# Side-chain replacements in a minibinder against an Adineta steineri protein

The target was the fibrinogen C-terminal domain-containing protein from Adineta steineri.

Target sequence: MKRGDFTPQEDFYRTWLEYKRGFGDLQQQFWLGNDRLSMLSNQDLYQLRVDMEDFDGQKRFAQYYSFRVSSEQDKYRLSLGLYTKGDAGDSLTLHNGMQFSTKDQDNDLWSNSCAQTRNGAWWYNACRLSNLNGGYLRGNHPTIPATGMGWDTFRGAIYSLKTSEMKIRPVWFKP

Starting binder sequence: MKYVVVKLTDPDDDEIVYFYPLVYNDEGVKNLEEYSEEYPNQEIVGEFDSLEELLKEFPDVDQPPMDEDGWIII

Folding the sequences together gives this model.
């Protein structure tokens, strides 16, 4: 996943099938696709890094020891290792063990749809500490519920980030 | 550095396959070979000294974007 201040904005409020296949432009804003993500994250031992920037020029990151996403049979369930380093804080461990949810497929721990009420797609519980596939709302959005591209330990639940980038690398990688 | 092509077979449908170009150092290739023995849906199908040589043999590989520090953007 890559998001930034592009015109026009890529729509991230997408269906299960669109998240399965991937969408967007690999040079601008995209989601790789949950099938590809599952295959890549299971082919080796991968660490996860999330790079983020706010509209005030602050750049923060979060890094996790391991990252794996199940096949569609287990609805792309997140398996996340320990938070190892970064200055954005940990807004993803709460989502560990959750299945992926979209506006048309509700796999969360709530009777209502977190994906519909948070305007995104994520490994929702009931509902979120992060929402990086949320609306591109450009900073503060005091309207409830929190529907923006958020990482709560960085800027809180009512702030939508300027850029975000999710990326993986083998744990044994040495340049 | 070695450029390898890994064939990944969908665990739910063996007619669906993905071919990924990956970059490893010499120790990394050895580790990947060991992991591939434990994962039956994964096979190393080529090793090359450059991406250019890889793309001559595998022109249609799936290339997710990678940054300068070797992170695959997902």
């Amino acid at each position: 996943m890559k998001r930034g201040d592009f015109t026009p904005q890529e729509d991230f409020y997408r269906t299960w099938l669109e998240y399965k296949r991937g969408f967007g432009d690999l040079q601008q804003q995209f989601w790789l696709g949950n099938d590809r993500l599952s295959m890549l994250s299971n082919q080796d031992l991968y660490q996860l890094r999330v790079d983020m920037e706010d509209f005030d020029g602050q750049k923060r990151f979060a890094q996790y020891y391991s990252f794996r996403v199940s096949s569609e049979q287990d609805k792309y369930r997140l398996s996340l290792g320990l938070y190892t380093k970064g200055d954005a804080g940990d807004s993803l461990t709460l989502h560990n063990g959750m299945q992926f949810s979209t506006k048309d497929q509700d796999n969360d721990l709530w009777s209502n749809s977190c994906a519909q009420t948070r305007n995104g797609a994520w490994w929702y519980n009931a509902c979120r500490l992060s929402n990086l596939n949320g609306g591109y709302l450009r900073g503060n959005h005091p309207t409830i519920p929190a529907t923006g591209m958020g990482w709560d330990t960085f800027r809180g639940a009512i702030y939508s980030l300027k850029t975000s980038e999710m990326k993986i690398r083998p744990v044994w990688f040495k340049p | 550095m070695k450029y390898v092509v890994v064939k990944l077979t969908d665990p739910d449908d063996d007619e669906i396959v993905y071919f990924y170009p990956l970059v490893y150092n010499d120790e990394g290739v050895k580790n990947l070979e060991e992991y591939s023995e434990e994962y039956p849906n994964q096979e190393i199908v080529g090793e090359f000294d450059s991406l250019e040589e890889l793309l001559k043999e595998f022109p249609d590989v799936d290339q997710p974007p990678m940054d300068e520090d070797g992170w695959i953007i997902i």

All structures and binding effects described here are computational predictions that have yet to be checked by experiment.

## Trial 1: W71H and I74A

Replacing binder residues with W71H and I74A left predicted affinity about unchanged, and the starting binder remained the working design. In the binder's C-terminal tail, histidine kept the tryptophan's contacts with target K167, I168 and R169 but lost Q47, R49 and Q63. Alanine gave up much of the isoleucine's hydrophobic packing but retained backbone hydrogen bonds to target M1 and M166, suggesting that the tail relied partly on its main chain.

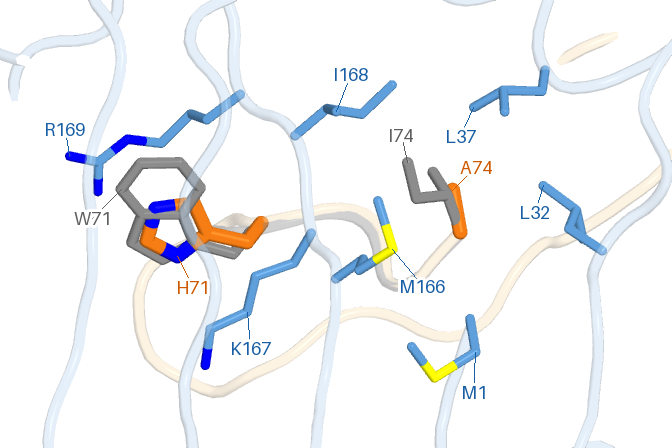
W71H and I74A near target M1, L32, L37 and M166 to R169, with old side chains gray, new ones orange and target residues blue. Each close-up shows one of several predicted models, with close polar atoms joined by dashes; the discussion ignores those that don't recur across predictions.

## Trial 2: L8W, N25T and Y39N

L8W, N25T and Y39N together were predicted to impair binding and were dropped. Binder L8, in the first strand, had packed against target M39 and Q43, while the two loop residues had only grazed the target. The variant could not be placed reliably. Crowding by tryptophan was one possible cause.

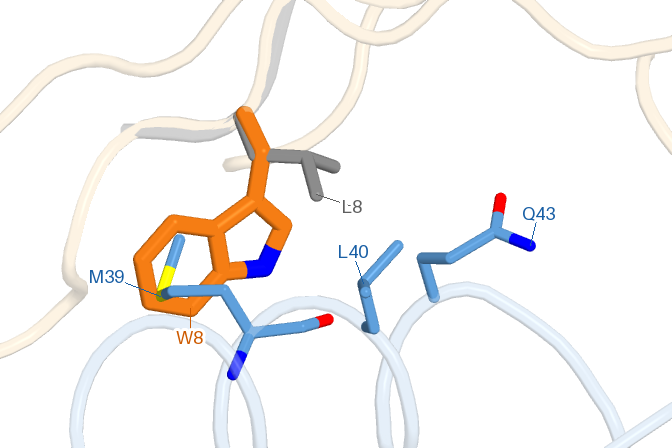
L8W overlaid on the earlier design's pose, beside target M39, L40 and Q43.

## Trial 3: Y20D

Predicted affinity decreased with Y20D, which was discarded. The tyrosine, in the binder's second strand, had rested on target L40, and the variant had no dependable binding pose. A short, charged aspartate was probably a poor partner for leucine.

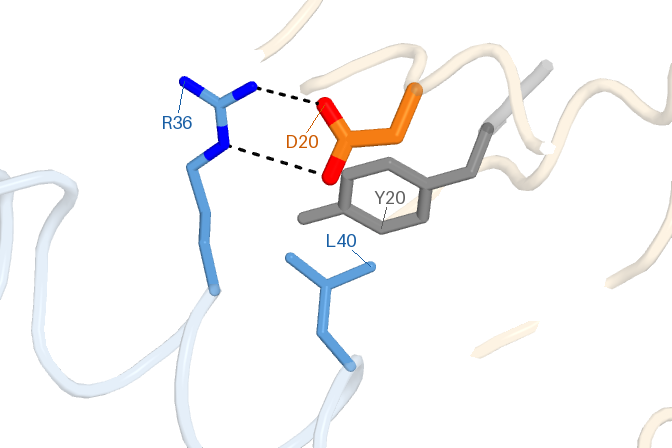
Y20D with target R36 and L40.

## Trial 4: N25R and P65V

N25R with P65V was predicted to improve binding greatly, and this variant became the working design. Where asparagine had hardly reached the target, arginine formed a salt bridge with target D44 and lay against W172, a setting suited to its long, positive side chain. Valine kept the proline's contact with target L26 but lost F30. The binder also shifted, bringing its V6 onto target M39 and its D10 into a salt bridge with target R21. Neither replacement could be credited alone.

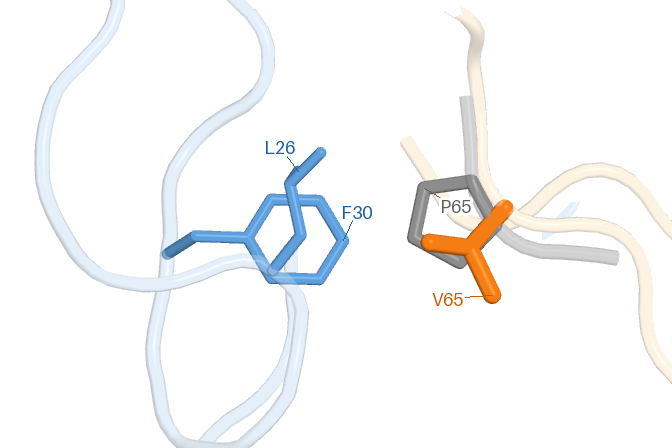
P65V with target L26 and F30.

## Trial 5: L22F, N31F and I73L

The combination of L22F, N31F and I73L was expected to reduce affinity sharply and was not kept. Binder N31, in the helix, had hydrogen-bonded to the backbone of target Q43, which a phenylalanine side chain cannot do. Binder L22 had been peripheral, and I73 had packed on target F30 and E165. No reliable pose emerged, leaving the cause uncertain.

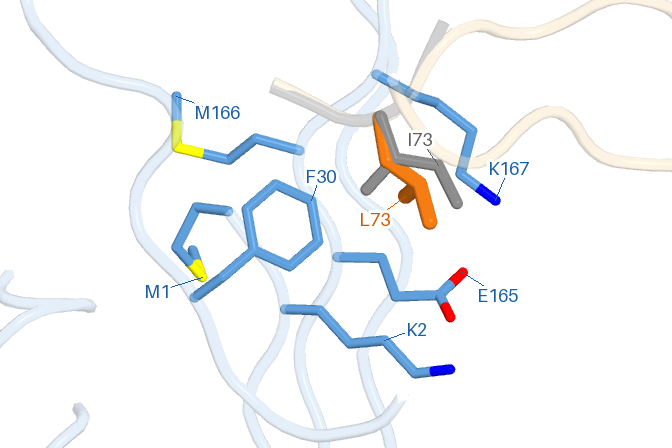
I73L with target K2, F30, E165 and K167.

## Trial 6: F19A and D67E

With F19A and D67E, predicted affinity fell steeply, so the working design stayed the same. Binder F19, in the second strand, had covered target R36, M39 and L40, whereas alanine made no lasting contact. Glutamate preserved the aspartate's salt bridge to target K167. Loss of the aromatic ring therefore seemed the likelier cause.

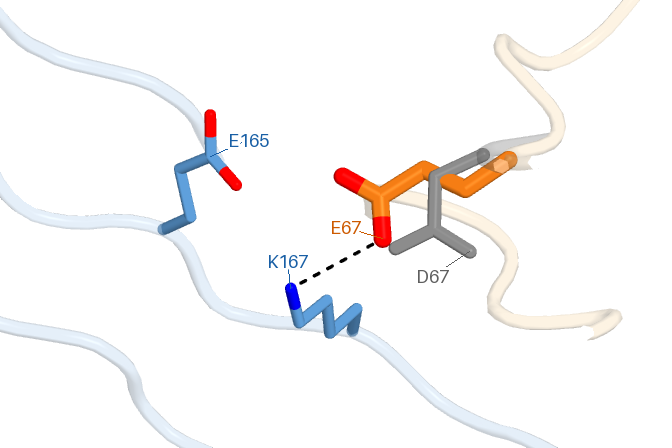
D67E with target E165 and K167.

## Trial 7: D67Q, G70Y and I74Y

D67Q, G70Y and I74Y were predicted to impair binding severely and were set aside. No trustworthy pose was obtained. Glutamine removed the charge that had paired with target K167, and one tyrosine replaced a flexible glycine. The other may have been too large for the site that binder I74 had occupied among target L32, L37, F67, M166 and I168.

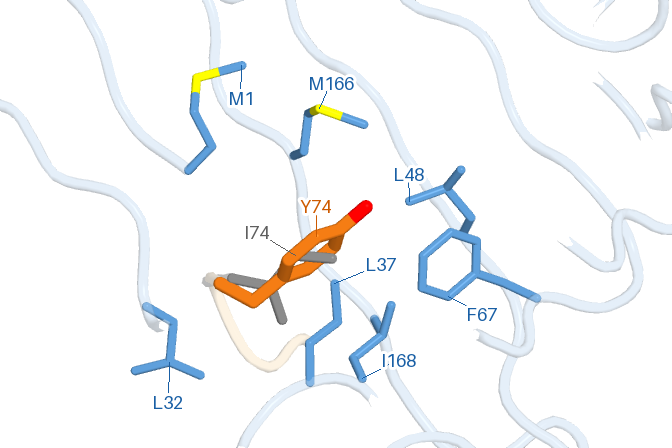
I74Y with target L32, L37, F67, M166 and I168.

## Trial 8: P64I

P64I was expected to reduce affinity greatly and was rejected. This loop proline had no stable target contact in the working design, so contacts did not explain why the variant lacked a reliable pose. Its rigid ring may have shaped the loop leading into the tail.

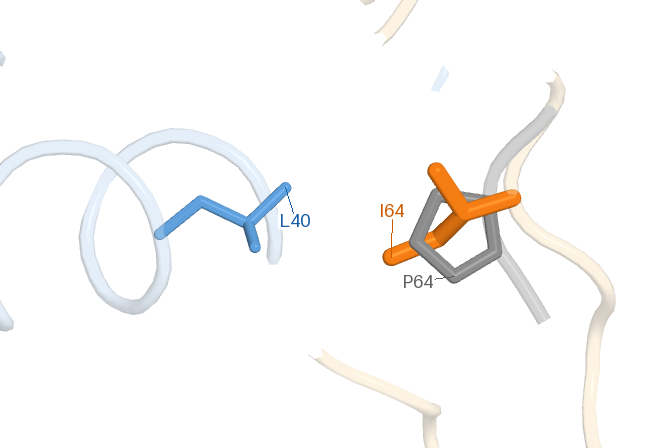
P64I with target L40.

## Trial 9: D62N

A large decrease in predicted affinity followed D62N, and the replacement was dropped. The loop aspartate had formed a salt bridge with target R36, while neutral asparagine only brushed target L26. The binder moved, losing the packing of its V6 on target M39 and the salt bridge from its D13 to target R21. This wider rearrangement may have mattered as much as the missing charge.

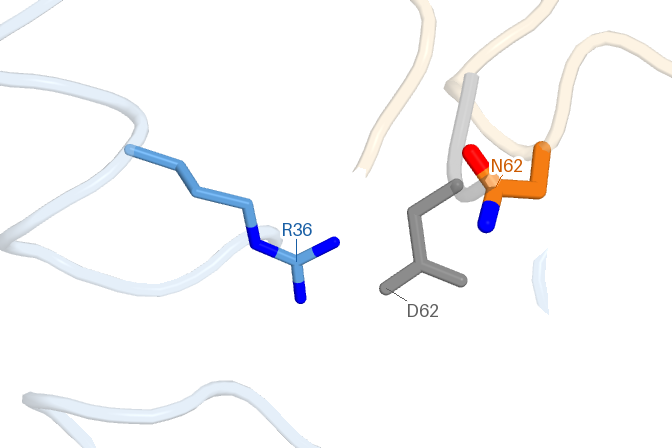
D62N with target R36.

## Trial 10: P21I

P21I was predicted to improve binding and entered the working design. Proline, in the second strand, had offered a backbone hydrogen bond to target Q43. Isoleucine instead packed against target M39, L40 and Q43, and binder Y39 and Q42 gained hydrogen bonds to target Q73 and D35, respectively. A branched hydrophobic side chain plausibly suited both the strand and this largely nonpolar patch.

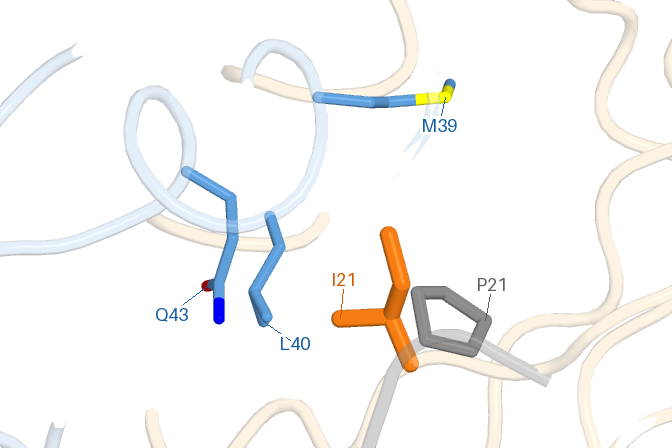
P21I with target M39, L40 and Q43.

## Trial 11: D62K and I73F

D62K with I73F had little effect on predicted affinity, and neither was adopted. Lysine lost the salt bridge to target R36, while phenylalanine kept target F30 and E165 and added K2 and K167. The extra packing may have offset the loss. Despite the D62N result, an acid at binder position 62 was apparently not indispensable.

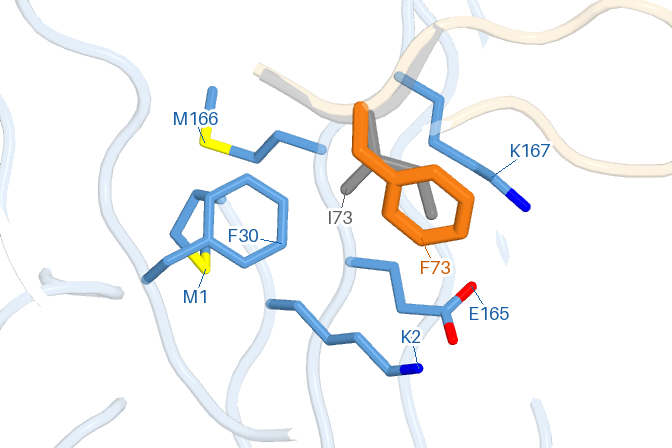
I73F with target K2, F30, E165 and K167.

## Trial 12: R25Q and L32V

Predicted affinity decreased markedly with R25Q and L32V, which were discarded. Glutamine still lay on target W172 but could not form the salt bridge with D44. In the binder's helix, the shorter valine kept target Q43 but no longer reached M39, and binder I21 also lost that methionine. Either the lost charge or the thinner packing could have been responsible.

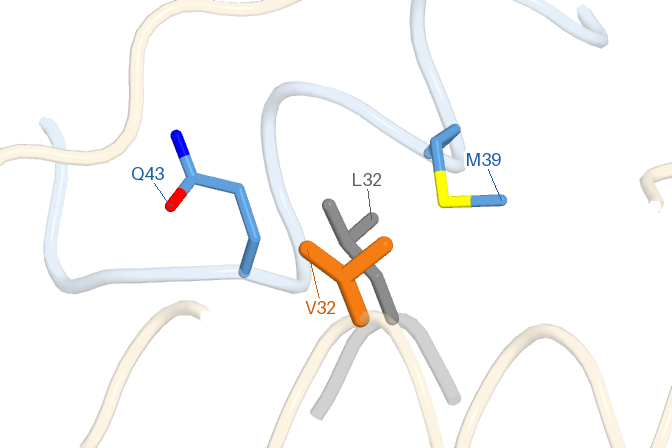
L32V with target M39 and Q43.

## Trial 13: V17S, Y39N and V65P

V17S, Y39N and V65P together were expected to enhance affinity, and all were carried forward. Serine, in the second strand, supplied a hydroxyl that hydrogen-bonded to target R36, which valine had barely approached. Asparagine maintained the tyrosine's hydrogen bonds to target S71 and Q73. The restored proline packed on target F30 and L32 in place of L26, and binder F19 gained contacts with target L32 and L40. The individual contributions could not be separated.

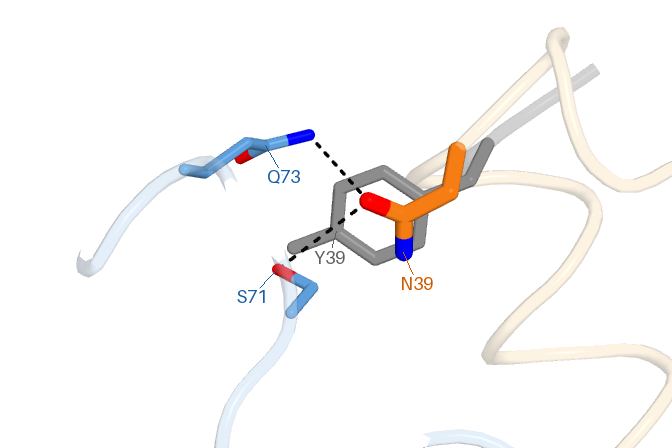
Y39N with target S71 and Q73.

## Trial 14: Y24I

Y24I was predicted to impair binding strongly and was not retained. The loop tyrosine had packed against target P170 and W172, whereas isoleucine contacted target Q43 instead. Binder S17 also lost its hydrogen bond to target R36. The flat aromatic ring probably matched the proline and tryptophan rings better than a branched chain did.

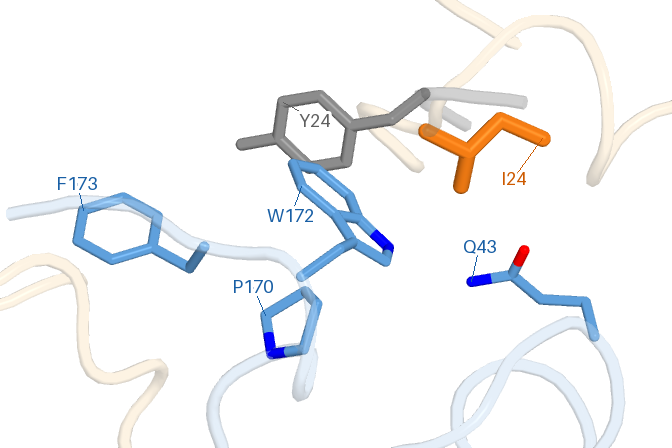
Y24I with target Q43, P170, W172 and F173.

## Trial 15: L32Q and I73K

L32Q and I73K produced a large drop in predicted affinity and were rejected. Polar glutamine lost the leucine's packing on target M39 and Q43. Lysine kept the contact with target F30 and gained a salt bridge to E165, but sat near the like-charged target K2. As in trial 12, the result was consistent with a preference for leucine at binder position 32, though neither trial isolated it.

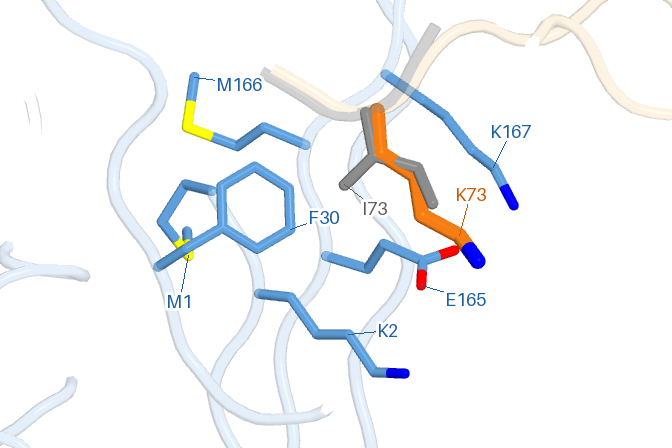
I73K with target K2, F30 and E165.

## Trial 16: Y35R, I72Y and I73V

Y35R, I72Y and I73V were expected to reduce affinity substantially, leaving the working design as it was. In the helix, arginine kept the hydrogen bond to target S38 but lost the tyrosine's packing on N42 and S71. Both tail replacements preserved their contacts, and the new tyrosine also reached target Y46. Binder F19 lost target L40, so either reduced helix coverage or displacement by the bulkier tail may have contributed.

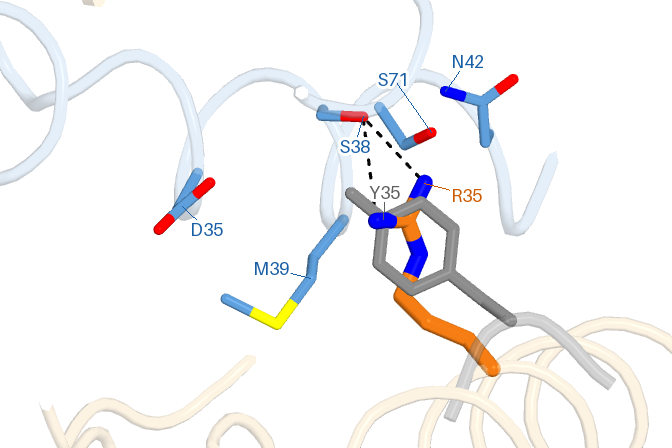
Y35R with target D35, S38, M39, N42 and S71.

## Trial 17: Q63A and I74V

Predicted affinity was essentially the same after Q63A and I74V, and they were not adopted. The loop glutamine had scarcely met the target. Valine lost target F67 but kept the isoleucine's other packing and its backbone hydrogen bonds, again suggesting tolerance for a smaller terminal residue.

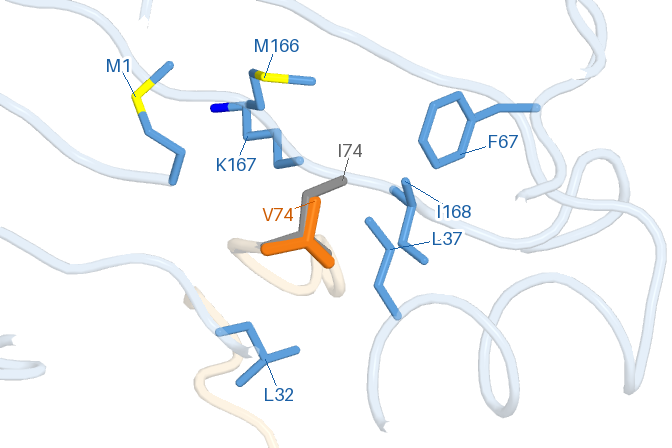
I74V with target M1, L32, L37, F67, M166 and I168.

## Final design

The best design came from trial 13 and carried V17S, P21I, N25R and Y39N relative to the start. Its interface was confidently modelled, and its predicted binding was far better than that of the starting binder.

Final binder sequence: MKYVVVKLTDPDDDEISYFYILVYRDEGVKNLEEYSEENPNQEIVGEFDSLEELLKEFPDVDQPPMDEDGWIII

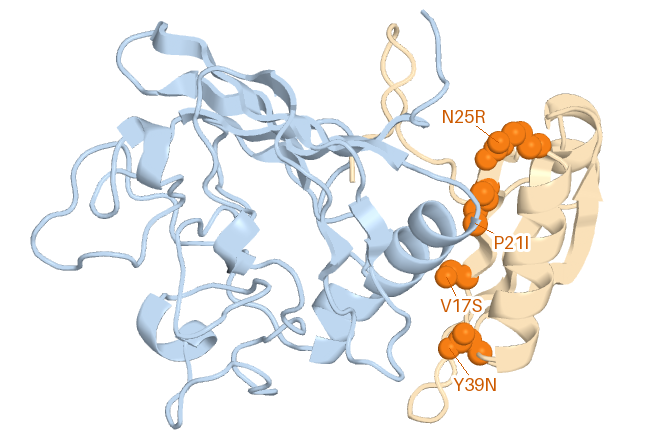
The final complex, with the target pale blue, the binder pale orange and side chains differing from the start as orange spheres.

## What the predictions favored

The predictions favored hydrophobic coverage of target M39, L40 and Q43 by binder F19, I21 and L32, with Y35 alongside and an aromatic Y24 against target P170 and W172. Around this core they favored complementary polar groups: binder R25 at target D44, N31 at the target Q43 backbone, and S17 and D62 at target R36. The cases for I21, Y24 and D62 rested on single replacements, and the others on combinations.

The binder's tail was held by backbone hydrogen bonds from positions 72 and 74, and smaller residues at 71 and 74 were tolerated. Replacements to avoid included Y20D, Y24I, D62N and P64I. Combinations that shrank the core side chains, made them polar or put tyrosines into the tail were also disfavored.